Designing a minibinder against PhnH

An arginine stands in a loop just past a methionine-rich helix of PhnH, a positive charge beside a largely nonpolar patch. This site, on a phosphonate C-P lyase system protein from Alphaproteobacteria, is the target of a 72-residue minibinder. Every structure and binding effect described here is computed, not measured.

Target: MEMIVPPRPDAGETRDNQTFEALMWAMSRPGKVYEIAEPGLLSVAMTLVDIEMQVYCDDSALAEAISRTGACKAAADEAGYLFVAGDPMPAIRTADPGTALYPDNGATIVIAASISGGPRLQLTGPGIMTTIEASPDLPLAFWVERARRSAYPAGLDLIIVEERRVIALPRSTQVEVL

Starting binder: REKLFSELEEFFDTLKGFFRKLAEKYGISEKELQRLLFEKMKSLFEDMKDNGIITEEEFEELMDYLKERINQ

Backbone model:
């Protein structure tokens, strides 16, 4: 679909608009690759995180950068956003998936990982026409645990970031390891 | 039919929650938030119809549902 591009704002505004638009599209079209304005987990954090939000981060330098926004450091089981630079297993095991009554309280886990080279997945569910394949470089155990933590309508939302590329898997996305 | 709408309702709630967090940060009005969600979902339903995944009747029902849901 071709879009008419509006007049360009200044560089800072352009960066923020491009990244949050990419993240909204990624969540709306699970498994499809979208491009953010600036690379890396910090760029995504700066777009998503706001003052007084409860945020977990497994990297001390990134945690400090995030805290300068006014966000509150939180334990993995209390955070609304989890930023993972290293091993994703602690986060997927401990993040709050919400409840059937309050599924929107479920956390979003943002992971720095290659979007290719991992186990091959077949994705289905809302936002996906029929099926889409993805192979983010996360261990098989991660996908087993995500499935275990899912209980309609509750579950964990996932964003995977590799440099300027992102894919998202909201809790509604069904994952089959091929 | 009821399963399709149930799954889409869960998805709407997910997107709405995610979009609202962003809207609060960037000072985006509730009306603009509704427009953004509407556009993303309408585009999906159009693609599904054009590819034969849903019928024209199902498309109209989904569009009516979307309008009701978003404007609440």
């Amino acid at each position: 679909m071709e879009m008419i591009v509006p007049p360009r704002p200044d560089a800072g505004e352009t960066r923020d608009n491009q990244t949050f638009e990419a993240l909204m599209w990624a969540m709306s079209r699970p498994g499809k690759v979208y491009e953010i304005a600036e690379p890396g987990l910090l760029s995504v954090a700066m777009t998503l995180v706001d003052i007084e939000m409860q945020v977990y981060c497994d990297d001390s330098a990134l945690a400090e950068a995030i805290s300068r926004t006014g966000a509150c450091k939180a334990a993995a089981d209390e955070a609304g956003y989890l930023f993972v630079a290293g091993d994703p297993m602690p986060a997927i095991r401990t993040a709050d998936p919400g409840t059937a009554l309050y599924p929107d309280n479920g956390a979003t886990i943002v992971i720095a990982a290659s979007i290719s080279g991992g186990p091959r997945l077949q994705l289905t569910g809302p936002g996906i026409m029929t099926t889409i394949e993805a192979s983010p470089d996360l261990p098989l155990a991660f996908w087993v645990e995500r499935a275990r933590r899912s209980a309609y309508p509750a579950g964990l939302d996932l964003i995977i970031v590799e440099e300027r590329r992102v894919i998202a898997l909201p809790r509604s996305t069904q994952v089959e390891v091929l | 039919r009821e399963k399709l709408f149930s799954e889409l309702e869960e998805f709407f709630d997910t997107l709405k929650g995610f979009f609202r967090k962003l809207a609060e940060k960037y000072g985006i009005s509730e009306k603009e938030l509704q427009r953004l969600l509407f556009e993303k979902m309408k585009s999906l339903f159009e693609d599904m119809k054009d590819n034969g995944i849903i019928t024209e009747e199902e498309f109209e029902e989904l569009m009516d549902y979307l309008k009701e849901r978003i404007n609440q």

The arginine is target R29, and the helix before it presents F20, M24, W25, M27 and S28. The binder meets this surface with two helices. Each mutant is built on the best design so far, called the reference, and compared with it.

We begin with E7R/E10P in helix 1. Binder E7 only grazes target P126, while E10 rests against target Y152 and S172. The predicted effect is neutral, so the starting design remains the reference. R7 makes only glancing contacts, and P10 stays against Y152, hydrogen bonding to it through the backbone. Neither glutamate seems essential.

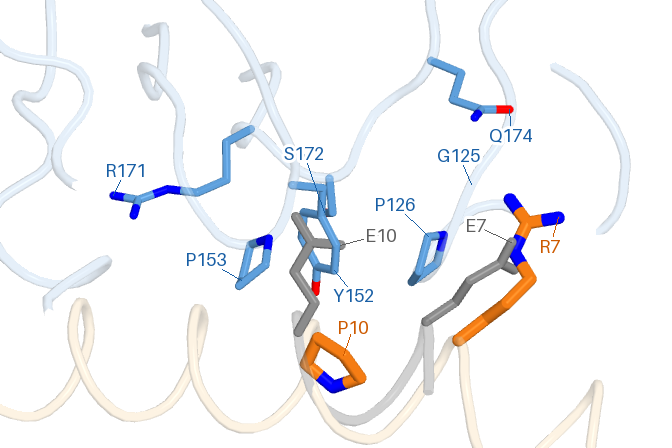
E7R and E10P near target P126, Y152 and S172, with old side chains gray, new ones orange and target residues blue. In every panel, a dashed line is a polar contact in that particular model; the text goes by what most predictions agree on, which may be fewer bonds.

E10D/F11V/F19D changes three residues of helix 1. E10 touches target Y152 and S172, F11 sits among target S28, P126, G127 and P170, and F19 covers target M24. The mutant ranks far worse and cannot be placed reliably on the target. Losing two aromatic rings and putting a charge beside a methionine are plausible causes, though their effects cannot be separated.

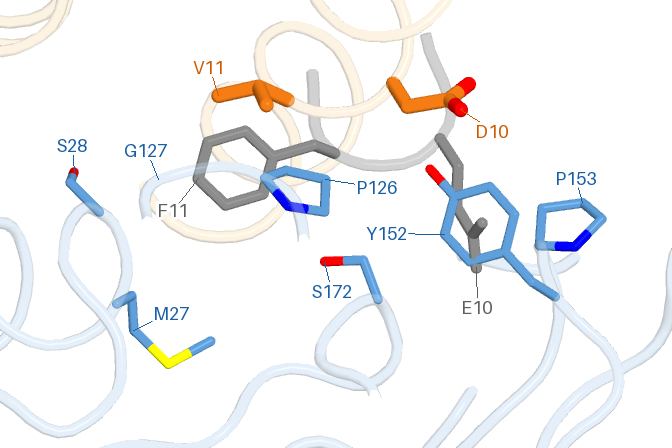
F11V and E10D near target S28, P126, G127 and Y152.

In E7W/F19V/K25N, the peripheral E7 changes along with F19, the partner of target M24, and K25, which hydrogen bonds to the backbone of target M46, T47 and V49. The predicted effect is strongly negative, again without a dependable binding mode. Asparagine is probably too short to reach those backbone groups, and valine may cover M24 poorly.

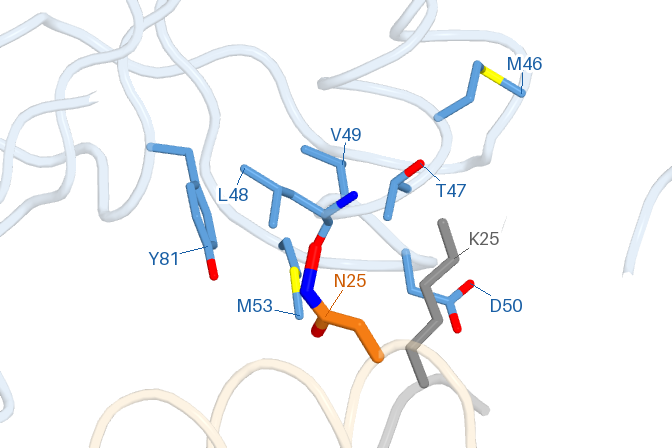
K25N near target M46, T47, V49 and D50.

L4Y/E7Y places two tyrosines early in helix 1, where L4 has no lasting target contact and E7 just brushes target P126. The modelled interface improves, and this mutant becomes the reference. Y4 remains uninvolved, but Y7 lies against target G125 and P126 and hydrogen bonds to the backbone of G125, G127 and I128. Glycines leave a loop's backbone accessible to a ring with a hydroxyl, so Y7 is the likelier contributor, although it is not tested alone.

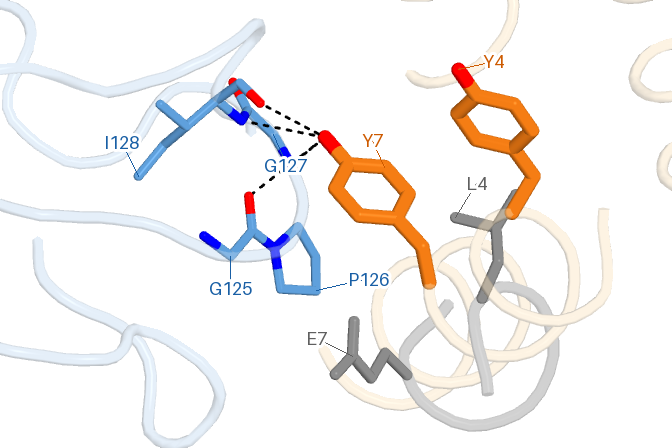
E7Y and L4Y with the target loop G125 to I128.

Next is L15Q/K40D. L15 touches target M27 and S28, while K40, in helix 2, stretches across target M24, W25 and S28 and hydrogen bonds to R29 through its backbone. The pair is predicted to diminish binding sharply. Q15 gains hydrogen bonds to M27 and S28, and D40 forms a salt bridge with R29, but both binder residues 40 and L36 lose touch with M24. New polar bonds apparently do not repay the lost nonpolar contact.

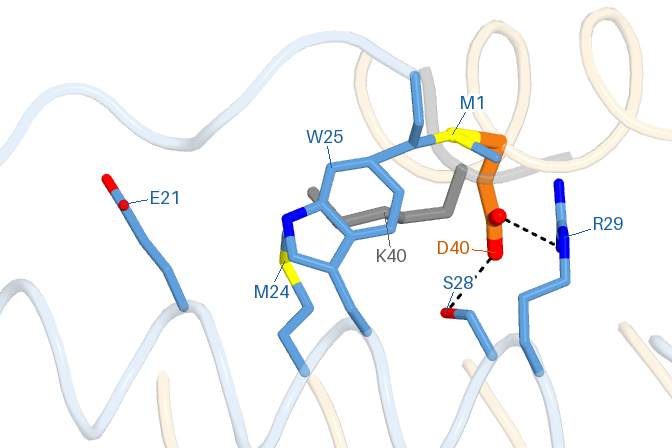
K40D near target M24, W25, S28 and R29.

E10K/M48K introduces lysines where E10 meets target Y152 and M48, in helix 2, meets target M129. This mutant ranks worse. K10 extends to target R171 and S172, and K48 keeps M129 while hydrogen bonding to the target I128 backbone. The contacts do not explain the decline, though positive charge near R171 may contribute.

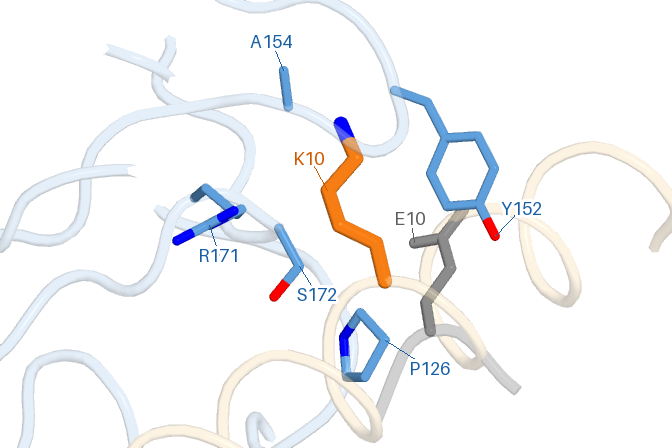
E10K near target Y152, R171 and S172.

G17N/K40W enlarges G17, which scarcely reaches target D104, and replaces the lysine spanning target M24, W25 and S28. The modelled interface deteriorates greatly. N17 settles against D104, and W40 keeps M24 and W25 but loses S28 and R29. Binder Y7 and K25 also lose contacts, suggesting that the added bulk shifts the binder.

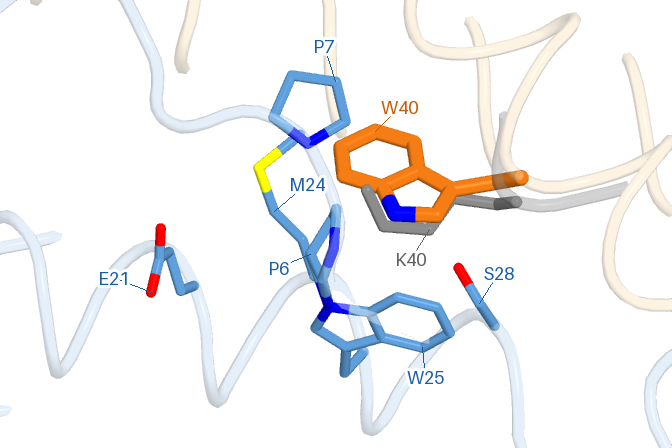
K40W near target M24, W25 and S28.

Y7D/M48W alters the tyrosine bonded to the target's glycine-rich loop and the methionine beside target M129. The combination is predicted to be deleterious. W48 still touches M129, whereas D7 retains only P126. Aspartate is short and cannot donate hydrogen bonds to backbone carbonyls, which fits a useful role for Y7, though W48 may share the blame.

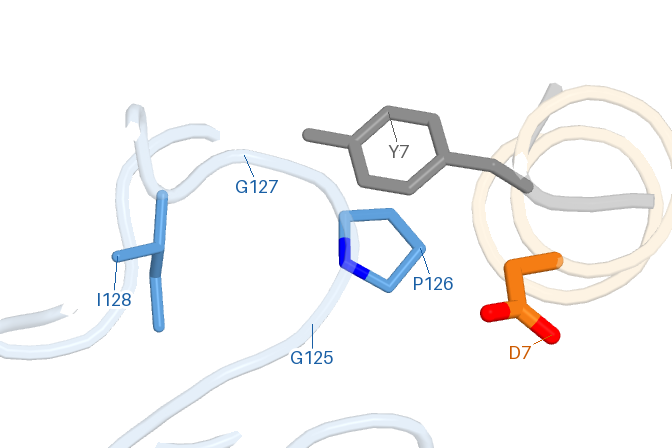
Y7D beside target G125, P126, G127 and I128.

In D13S/L15A/K40L, the backbone of D13 initially bonds to target R171, L15 rests on target M27 and S28, and K40 crosses the target helix. The result ranks far below the reference. S13 touches target Y152, A15 has no persistent contact, and L40 reaches target I4, W25 and S28 but not M24. The shorter side chains probably leave the helix poorly covered.

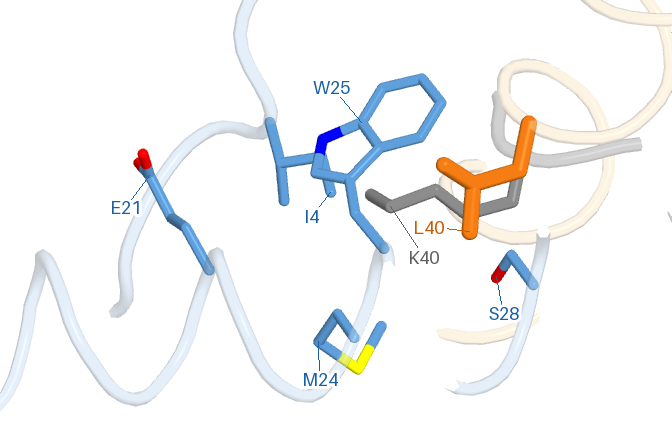
K40L near target I4, M24, W25 and S28.

Y26E/L44E replaces Y26, which touches target F20 and bonds to the target T47 backbone, and L44, which lies against target R29 and G127. The predicted effect is heavily negative, and no trustworthy complex emerges. Even with an arginine nearby, glutamates seem poor substitutes for these larger nonpolar surfaces.

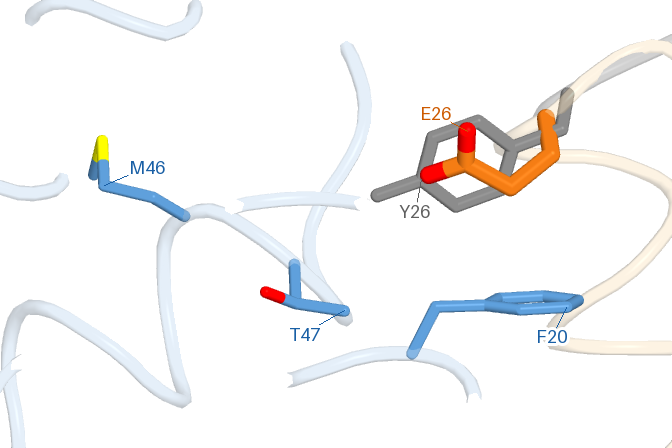
Y26E near target F20, M46 and T47.

D13N/L22N/K40A involves D13 beside target R171, L22 against target F20 and L48, and K40 on the target helix. It is predicted to diminish binding greatly. N13 loses its contact, N22 keeps its neighbors and hydrogen bonds to target Y81, and A40 retains only W25. Both truncating the lysine and putting an amide in a greasy spot could be costly.

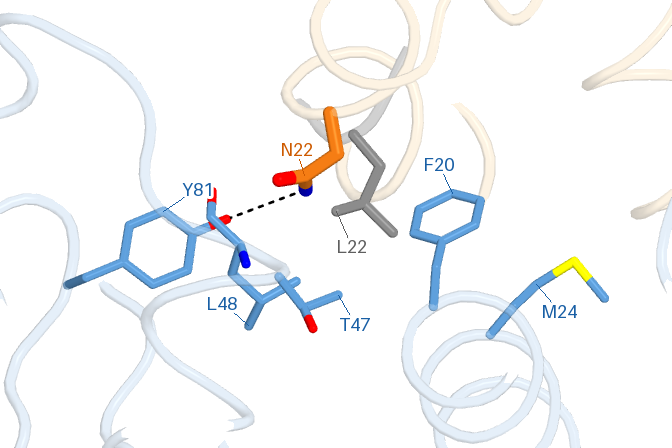
L22N near target F20, L48 and Y81.

K25R/K40G changes two lysines, K25 at the backbone of target M46, T47 and V49, and K40 over target M24, W25 and S28. The mutant ranks much worse. R25 preserves the backbone bonds and adds a salt bridge with target D50, but G40 hardly reaches the target, and binder Y7 loses its hydrogen bonds. Glycine, which also destabilizes helices, is the likelier culprit.

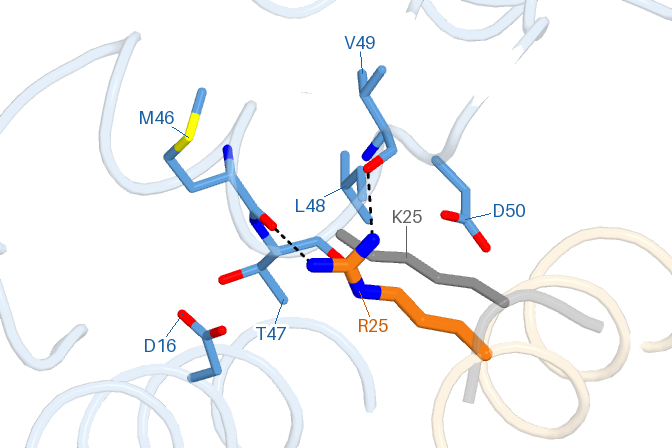
K25R near target M46, T47, V49 and D50.

With F11L/F19Q, the rings contacting target S28, P126 and G127 (F11) and target M24 (F19) are exchanged. The predicted effect is severely negative, leaving the binder's position uncertain. Aspartate, valine and glutamine at binder position 19 have all accompanied this result, which suggests that F19 matters, although it never changes alone.

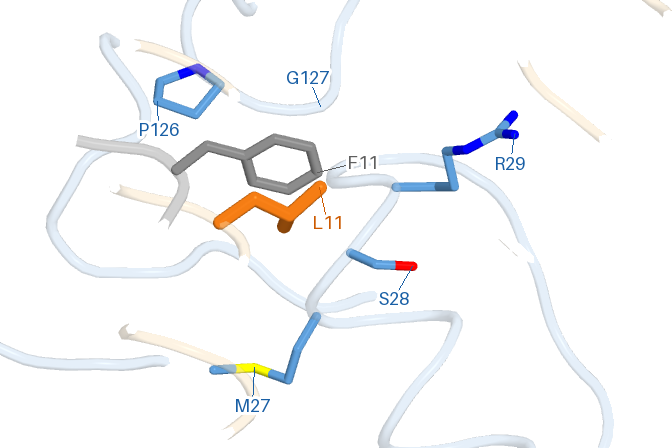
F11L near target S28, P126 and G127.

T14E/K40L pairs a change at T14, which touches target P170 and hydrogen bonds to S172, with leucine in place of the helix-spanning K40. The modelled interface deteriorates markedly. E14 forms a salt bridge with target R171 but also approaches the like-charged D157. L40 again misses M24, and binder Y7 loses its hydrogen bonds. Either repulsion or lost coverage could outweigh the new ion pair.

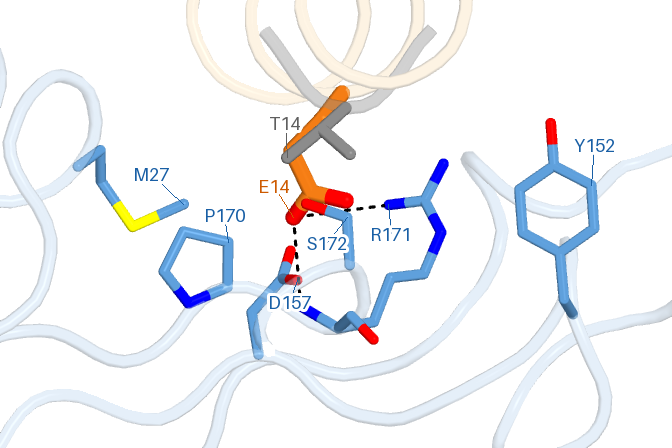
T14E near target D157, P170, R171 and S172.

T14V/S43D changes the same threonine beside target P170 and S172, together with S43, which touches target W25 and hydrogen bonds to R29. The pair is predicted to be beneficial and is carried into a new reference. V14 nestles against target P170 and R171 without bringing a charge near D157. D43 keeps W25 and forms a salt bridge with R29, as binder D47 now does too. Here the arginine gains acidic partners while K40 stays on the helix, which may explain the gain, though V14 could also contribute.

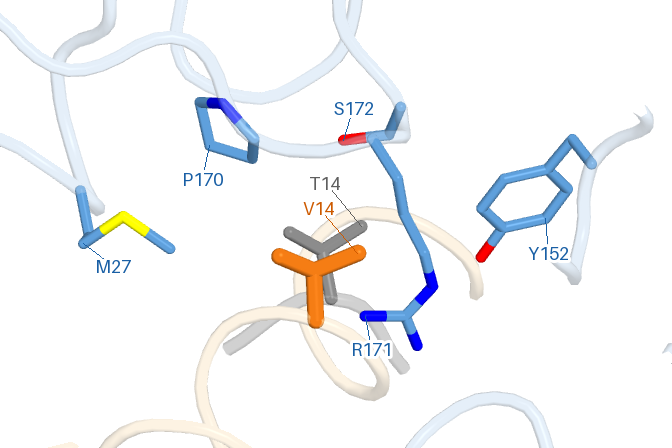
T14V near target P170, R171 and S172.

F11H/Y26W/L44W alters F11 at target S28, P126 and G127, Y26 at target D16, F20 and T47, and L44 at target R29, G127 and M129. Together they are predicted to boost binding, and all three enter the reference. H11 keeps its neighbors and adds a hydrogen bond to the S28 backbone. W26 lies against F20 and T47, preserving the backbone bond. W44 spreads over R29 and P126 to I128, hydrogen bonding to the I128 backbone. Each offers a flat ring with a hydrogen bond donor, which seems to suit exposed backbone, but none can be credited individually.

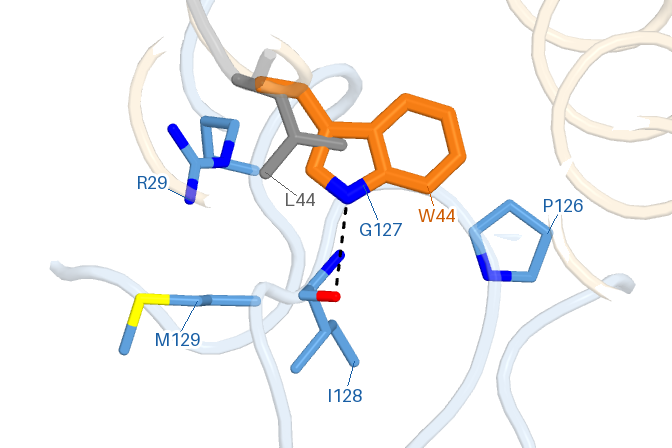
L44W near target R29 and the loop from P126 to M129.

E10T/I53L changes E10, beside target P126 and Y152, and the loop residue I53, beside target M129 and T130. The predicted effect is neutral, and the reference stands. Both replacements keep the same neighbors, although the backbone bond to Y152 disappears and binder W44 and D47 fit less closely against R29. These edge positions appear tolerant.

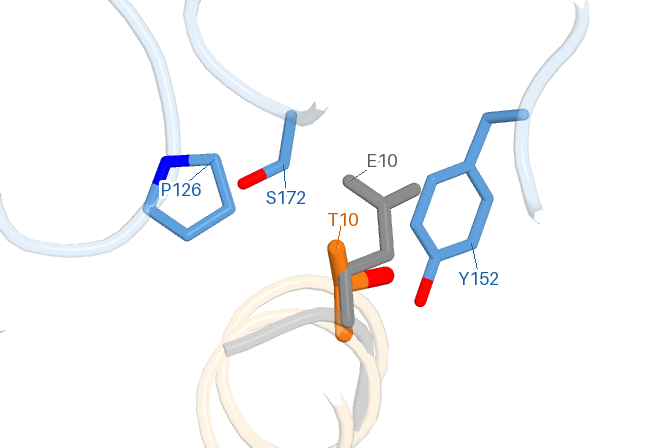
E10T near target P126, Y152 and S172.

The best design overall carries L4Y/E7Y/F11H/T14V/Y26W/S43D/L44W and ranks far better than the start, with a confidently predicted interface. In its model, binder K40 forms a salt bridge with target E21, and Y7 rests on target G125 and P126 without its earlier hydrogen bonds.

Its sequence: REKYFSYLEEHFDVLKGFFRKLAEKWGISEKELQRLLFEKMKDWFEDMKDNGIITEEEFEELMDYLKERINQ

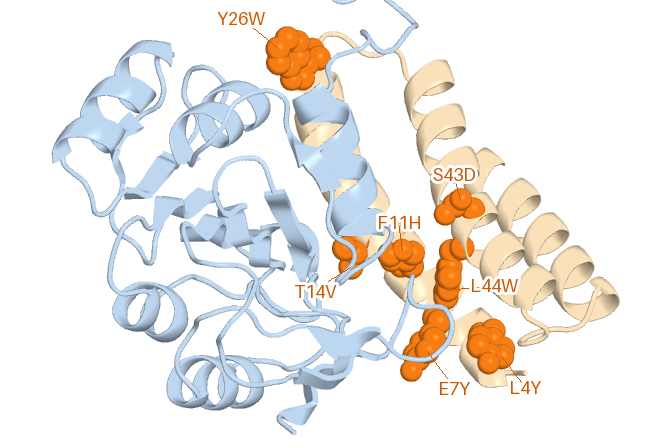
The final complex, with the target pale blue, the binder pale orange and side chains differing from the start as orange spheres.

The predictions favor a nonpolar core in which binder L15, F18, F19 and L22 cover target F20, L23, M24, M27 and L48. F18 is never varied, so its role rests on contacts alone. They also favor keeping binder K40, whose long chain crosses target M24, W25 and S28. Every mutant replacing it ranks far worse, though each carries other changes.

Around that core, the favored design has rings able to donate hydrogen bonds: binder Y7, H11 and W44 along the target's glycine-rich loop, and W26 beside target F20 and T47. A long basic side chain at binder position 25 reaches the backbone around target T47, a small nonpolar one at 14 fits against target P170, and acids at 43 and 47 meet target R29.

The predictions disfavor shrinking the core residues or making them polar, exchanging the rings for acids, and placing negative charge near target D157. An added salt bridge or hydrogen bond is not expected to make up for leaving the target's nonpolar helix uncovered.